The starting design was an 87-residue minibinder that set two helices and their connecting loop against a bacterial DUF5329 domain-containing protein. All structures and binding outcomes described here were predicted by computation, not measured in an assay.

Target sequence: MNPFLKLCLFLLLAGFGVQTQAATEVRNEARDIEALIQTVAHLQGATFLRNGSEYTAVKAAEHLRLKWKNAGSRVKTAEQFIDYCATRSSMSGETYRIRLVDGKTVDSAVFLRARLKELRGAPATARPATR

Starting binder sequence: DMTLEKVGEIVVDYEPEPGAGDPPKARERIYRKMLRRLERAAKKLPKKEAKKVEKTIEKLKNPNLTPEERLKLLKKIHKQFKKVLSQ

Here is the predicted structure of the unmutated complex.
């Protein structure tokens, strides 16, 4: 293994390891965004509608991660994640939609906003479902 | 009007492997709409860079491109915008 590559890996790990622990009681936007993506990934049997095509839950979650990565620092809150990444295709201009297993079709943004409200309505001590 | 972020979003939204039940006419209409958006954005670049992007867009109009070839050319357009707009 190249000694330079080992050094680059070490510097990256050392630079981020200490400062992530400060906000245990503050709303954690990245954790909420991750929970939203995981909600999508676990909607087994749901069909995700975008750009005139149908996609599985796994594909929809992958797409959301790519949108989040591309949005970068523009997304500071979970609400901004929904607005910028999960609402509308930049390719087609059309809203993203989900066909749930009961046959109901909803806008992805509406579904995710309801989920975010659920995540934030639970007290921290009574929130075992926010894994 | 068209930002570097918006061009990157178009590239991320293009799926080279479309899902099951993909209706070809609807997908082609959406693709053509996307190309017109890119053409409008390219006209706002400095003339030399606009010509490079427009040349790449003309290649994208070829109906015989594979989805993978389309993705490569869209990534090229994103890089072309990035060179001009990332300051």
């Amino acid at each position: 293994m190249n000694p330079f590559l080992k050094l680059c890996l070490f510097l990256l790990l050392a630079g981020f390891g200490v400062q992530t622990q400060a906000a245990t009681e503050v709303r954690n936007e990245a954790r909420d965004i991750e929970a939203l993506i995981q909600t999508v990934a676990h909607l087994q049997g749901a069909t995700f509608l975008r750009n005139g095509s149908e996609y599985t839950a796994v594909k929809a979650a992958e797409h959301l991660r790519l949108k989040w990565k591309n949005a970068g620092s523009r997304v500071k809150t979970a609400e901004q994640f929904i607005d910028y990444c999960a609402t509308r295709s930049s390719m087609s201009g059309e809203t993203y939609r989900i066909r749930l297993v009961d046959g109901k079709t909803v806008d992805s943004a509406v579904f995710l906003r309801a989920r975010l409200k659920e995540l934030r309505g639970a007290p921290a001590t009574a929130r075992p479902a926010t894994r | 009007d068209m930002t570097l972020e918006k061009v990157g979003e178009i590239v991320v939204d293009y799926e080279p492997e479309p899902g099951a039940g993909d209706p070809p006419k609807a997908r082609e209409r959406i693709y053509r709409k996307m190309l017109r958006r890119l053409e409008r954005a390219a006209k706002k670049l400095p003339k030399k860079e606009a010509k490079k992007v427009e040349k790449t867009i003309e290649k994208l109009k070829n109906p015989n491109l594979t989805p993978e070839e389309r993705l490569k050319l869209l990534k090229k357009i994103h890089k072309q915008f990035k060179k001009v707009l990332s300051q």

The binder's first helix lay along a target helix bearing L66, K67 and N70, and placed its own D13 among the target's H63, K67 and Y96. The connecting loop ran past target R50, S53 and Y55. Binder Y14, together with I30 and M34 of the second helix, gathered around M91 in a target loop.

The first design carried E9Q, in the first helix, and was predicted to outperform the start in binding. The glutamate had formed a salt bridge with target R74 and a hydrogen bond with S90. Glutamine instead hydrogen-bonded to target K67 and rested against N70. An amide can donate a hydrogen bond to backbone, as a carboxylate cannot, which may have repaid the lost charge pair. E9Q was kept.

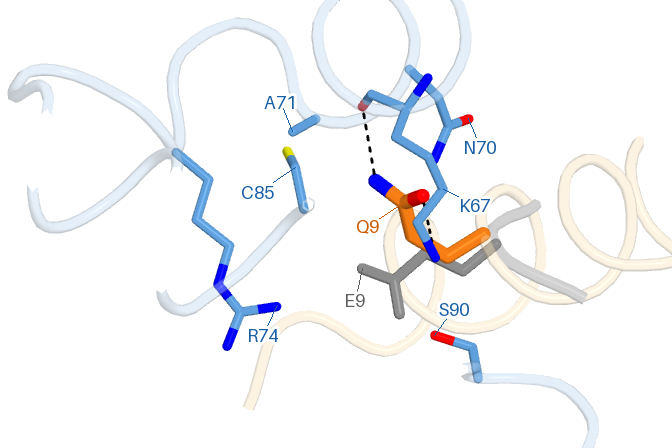
E9Q near target K67, N70, R74 and S90, with the old side chain gray, the new one orange and target residues blue. Only one of the repeated predictions is pictured each time, with dashes for its possible hydrogen bonds; a bond that most other predictions lack is treated as absent in the text.

With D13E, Y14F and M34F introduced, predicted affinity fell sharply. The binder could not be placed reliably, so there were no new contacts to read. The substitutions had altered both the polar network of D13 and two contacts with target M91, and this design alone could not separate their effects.

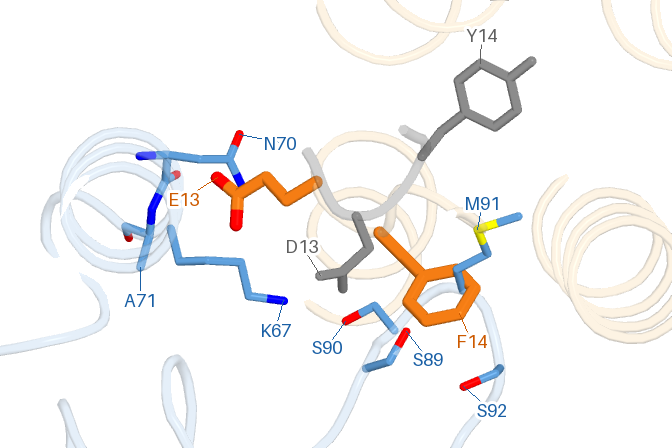
D13E and Y14F laid onto the earlier pose, near target K67, S90 and M91.

One would expect the V12H variant to bind far more weakly than the running best. The first-helix valine had nestled against target L66, K67 and N70, whereas the variant had no dependable placement. A larger, more polar ring probably fitted poorly where the helices met.

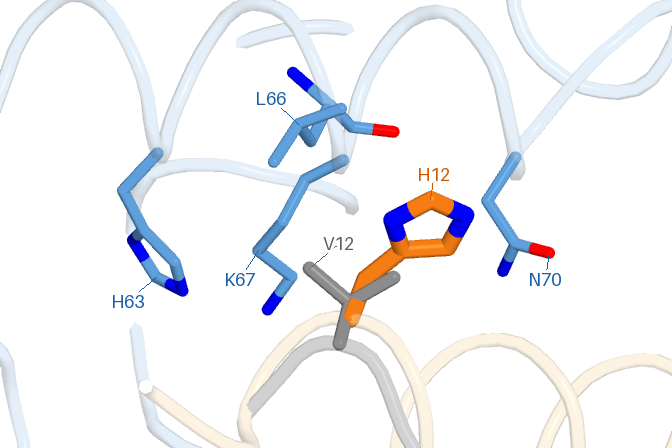
V12H beside target H63, L66, K67 and N70.

E5F, early in the first helix, yielded a much tighter binder in the prediction. Glutamate had lain against target A71 and R74, forming a salt bridge with the latter. Phenylalanine kept both neighbours and a backbone hydrogen bond to target N70, and also reached Y84. This patch apparently rewarded a broad nonpolar face more than a complementary charge. E5F joined E9Q in the running best.

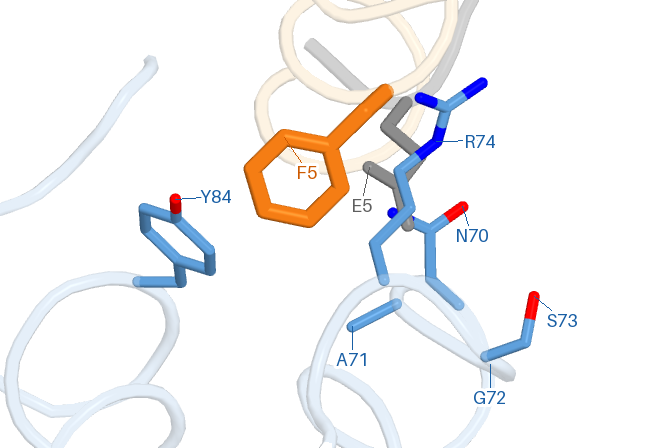
E5F among target N70, A71, R74 and Y84.

The design carrying P23S, in the connecting loop, roughly matched the running best in modelled binding. Proline had made no lasting contact, while serine, which has the backbone NH that proline lacks, formed a main-chain hydrogen bond with target G52. A bond from binder G19 to target Y55 disappeared, perhaps cancelling the benefit. The running best was unchanged.

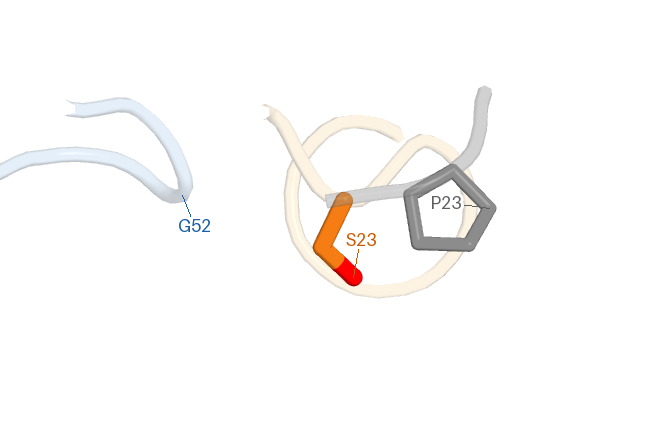
P23S next to target G52.

With E17D, D22A and P23S introduced together in that loop, computed affinity rose. The backbone hydrogen bond to target G52 passed from binder position 22 to S23, leaving A22 only grazing the target. Binder D17 brushed target Y55, and binder R37 gained contact with M91. Since P23S alone had been neutral, the gain seemed to need at least one of its companions, possibly to settle the loop. All three were carried forward.

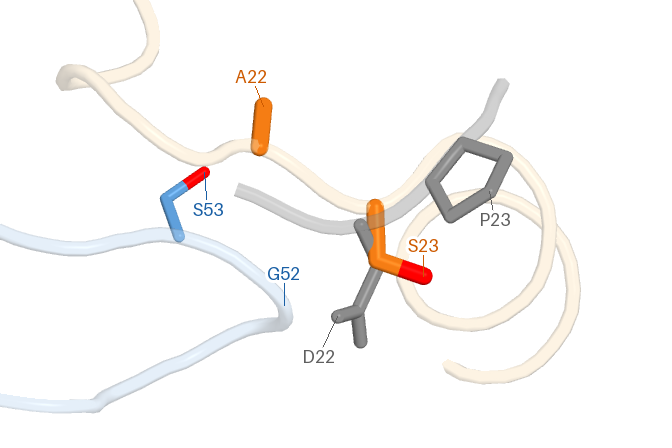
D22A and P23S beside target G52 and S53.

The A22Q variant was expected to bind more weakly than this running best. Unlike alanine, glutamine hydrogen-bonded to the backbone of target N51 and G52, but binder I10 lost contact with M91. That loss, or the cost of ordering a flexible side chain, may have outweighed the added bonds.

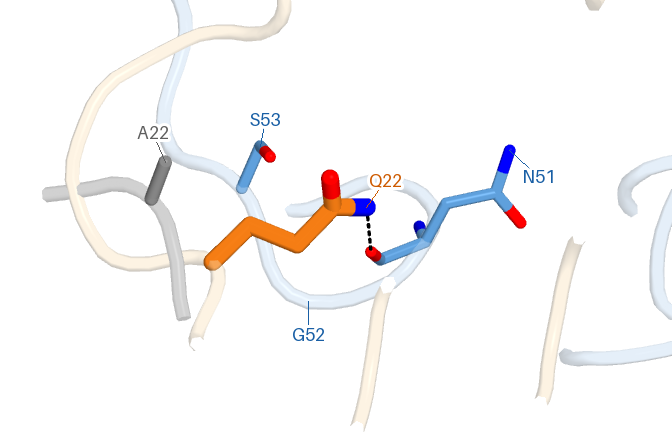
A22Q with target N51, G52 and S53.

E15K, also in the loop, yielded a looser predicted binder. Glutamate had made a salt bridge with target R50 and a hydrogen bond with Y55. Lysine scarcely met either, and binder D13 lost its backbone bond to target N51. Putting a positive charge beside an arginine was the likely cost.

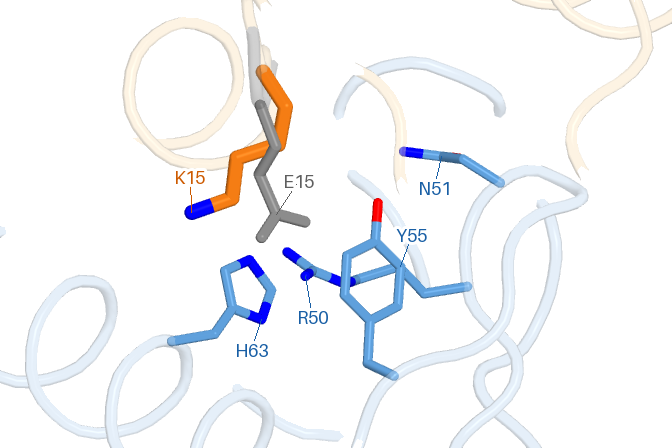
E15K near target R50, N51, Y55 and H63.

The design carrying Q9N, R27T and R37Q fell far short of the running best in computed binding. Binder Q9 had by then bridged target N70 and the Y84 backbone, while on the second helix R27 had met target G52 and S53, and R37 had met M91. All three replacements were shorter and may have lacked the reach, but no trustworthy complex emerged to show it.

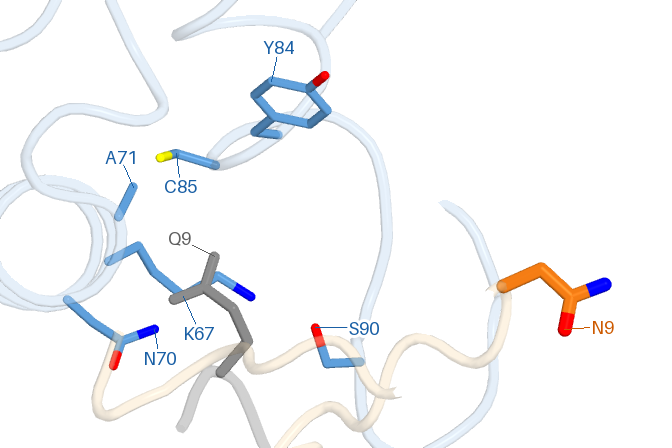
Q9N laid onto the earlier pose, near target K67, N70 and Y84.

With A20S introduced, predicted affinity held about steady. Both residues made the same backbone-to-backbone hydrogen bond from the loop to target E54, an interaction that needs no particular side-chain group. Alanine stayed.

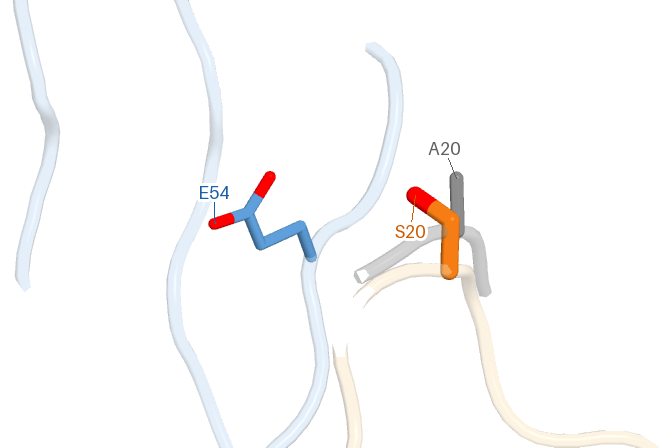
A20S beside target E54.

One would expect the variant with Y14W, I30L and K33R to bind more weakly than the running best. Tryptophan still touched target M91, and arginine preserved the salt bridge to E94. Leucine, however, kept only target N51 of isoleucine's partners, giving up M91 and S92. Binder R29 also lost its salt bridge to E94, and M34 its backbone bond to M91. A poorer fit of the second helix was plausible, though no single substitution could be blamed.

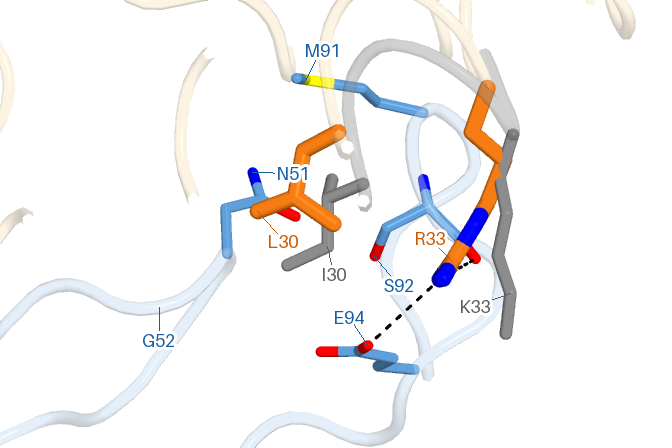
I30L and K33R near target N51, M91, S92 and E94.

K6Y, Y14R and G21N together yielded a far looser binder in the model, and it sat differently on the target. Position 14 left target M91 for L66 and N70, while positions 6 and 21 lost the faint contacts they had. Replacing an aromatic neighbour of M91 with a charge might have driven the move, but that substitution was not tested alone.

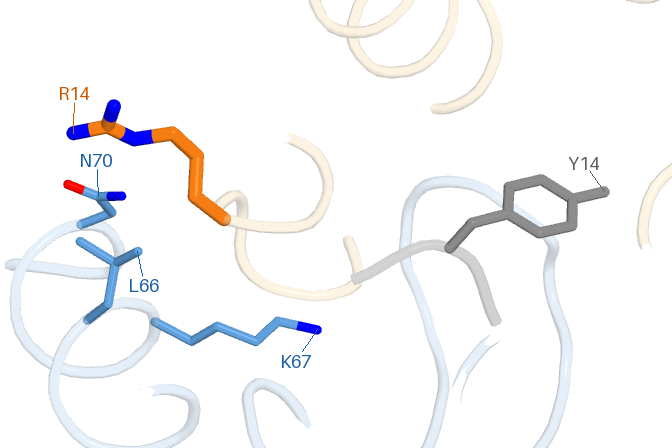
Y14R with the old binder laid onto the new pose, near target L66, K67 and N70.

The design carrying M34W greatly underperformed the running best in predicted binding. Binder M34 had both pressed against target M91 and shared a backbone hydrogen bond with it. Tryptophan held no stable contact, and binder D13 lost touch with M91 as well. The rigid double ring probably could not fit where a flexible chain had.

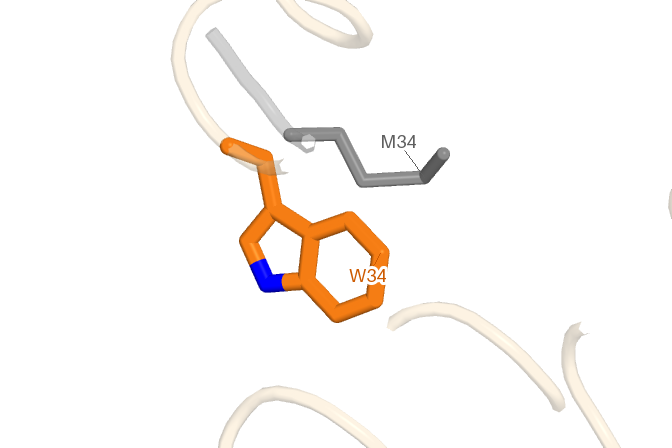
M34W with the old binder laid onto the new pose and no target residue close enough to draw.

With D1W, D13Y and M34Q introduced, modelled affinity dropped steeply, and no reliable bound arrangement was found. Binder D1 had contributed a backbone bond to target R74, and M34 its hold on M91. D13 had paired with target K67 and hydrogen-bonded to N51, H63, S90 and Y96. A bulky, neutral tyrosine seemed unlikely to reproduce that network, although its share of the loss was unknown.

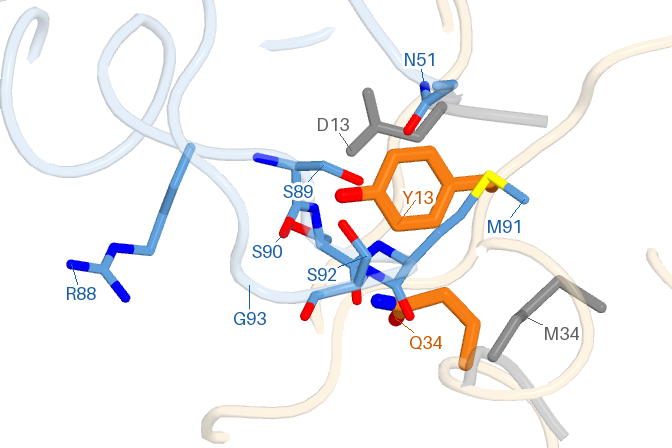
D13Y and M34Q laid onto the earlier pose, near target N51, S90, M91 and S92.

The variant with I10V, V12Q and A20S was expected to bind much more weakly than the running best. The shorter V10 kept target S90 but no longer reached M91, and Q12 exchanged target L66 for N70. Binder F5 and Q9 both lost hydrogen bonds to N70. As A20S alone had been neutral, suspicion fell on the reduced nonpolar contact along the first helix.

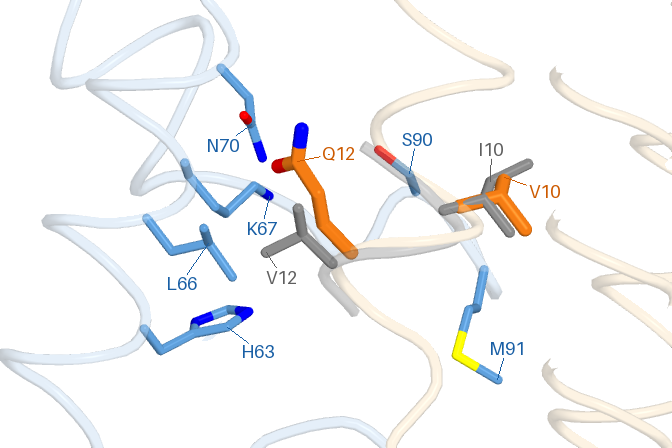
V12Q and I10V near target L66, K67, N70, S90 and M91.

I10Q on its own yielded a looser predicted binder. Like valine, glutamine retained target S90 and lost M91. The salt bridges from binder R29 and K33 to target E94 also went, as did the backbone bond of M34. Isoleucine's nonpolar bulk may have helped hold the target loop against both helices.

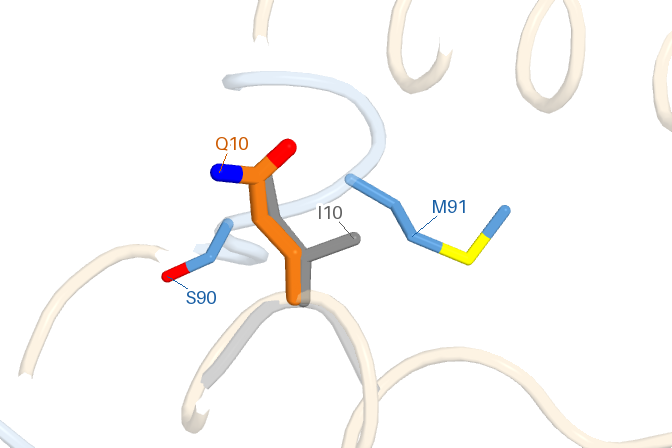
I10Q beside target S90 and M91.

The design carrying M34F alone trailed the running best by a wide margin in computed binding. Like tryptophan, phenylalanine lost both the side-chain contact and the backbone bond with target M91, suggesting that shape mattered here beyond hydrophobicity. This substitution could have sufficed for the earlier loss alongside D13E and Y14F, so those two remained unjudged.

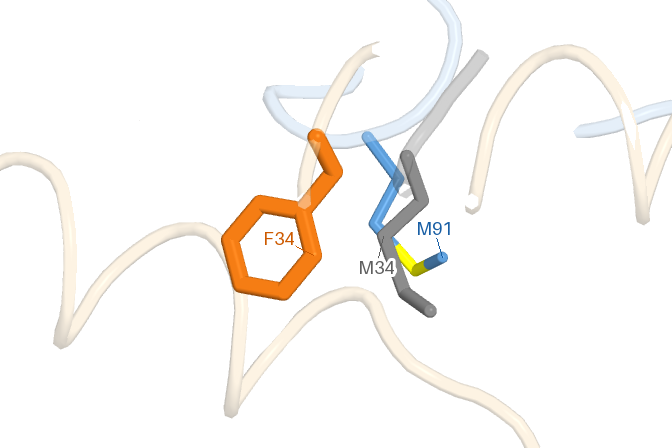
M34F beside target M91.

The best design overall carried E5F, E9Q, E17D, D22A and P23S. It was predicted to bind far better than the start, with a confidently modelled interface.

Final binder sequence: DMTLFKVGQIVVDYEPDPGAGASPKARERIYRKMLRRLERAAKKLPKKEAKKVEKTIEKLKNPNLTPEERLKLLKKIHKQFKKVLSQ

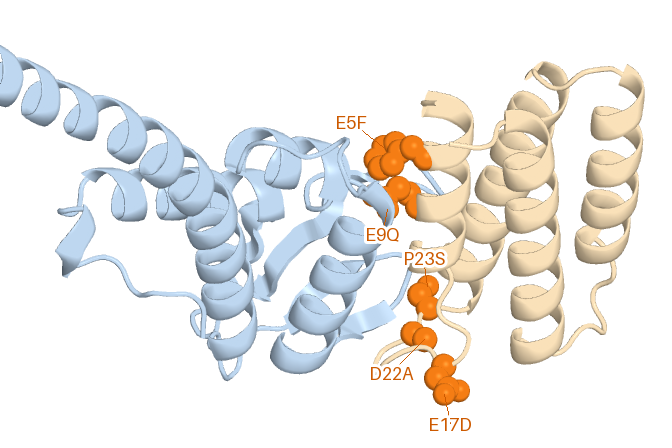
The whole final complex, with the target pale blue, the binder pale orange and side chains that differ from the start as orange spheres.

Taken together, the predictions favored a first helix with an aromatic residue at position 5 against target A71, R74 and Y84, a neutral glutamine at 9, and a small nonpolar residue at 12 against target L66 and K67. They favored an acid at 15, facing target R50. Binder D13 held the richest polar network, though it was never changed alone. Around target M91, they favored isoleucine at 10 and flexible methionine at 34, with binder Y14 and I30 supported only by combined substitutions. The connecting loop did best with small residues at 20, 22 and 23, meeting the target largely through backbone.

The predictions disfavored aromatic rings at binder position 34, larger polar residues at 12, lysine at 15, and glutamine at 10 or 22. An added hydrogen bond did not guarantee better modelled binding, and variants that gave up contact with target M91 consistently fared worse.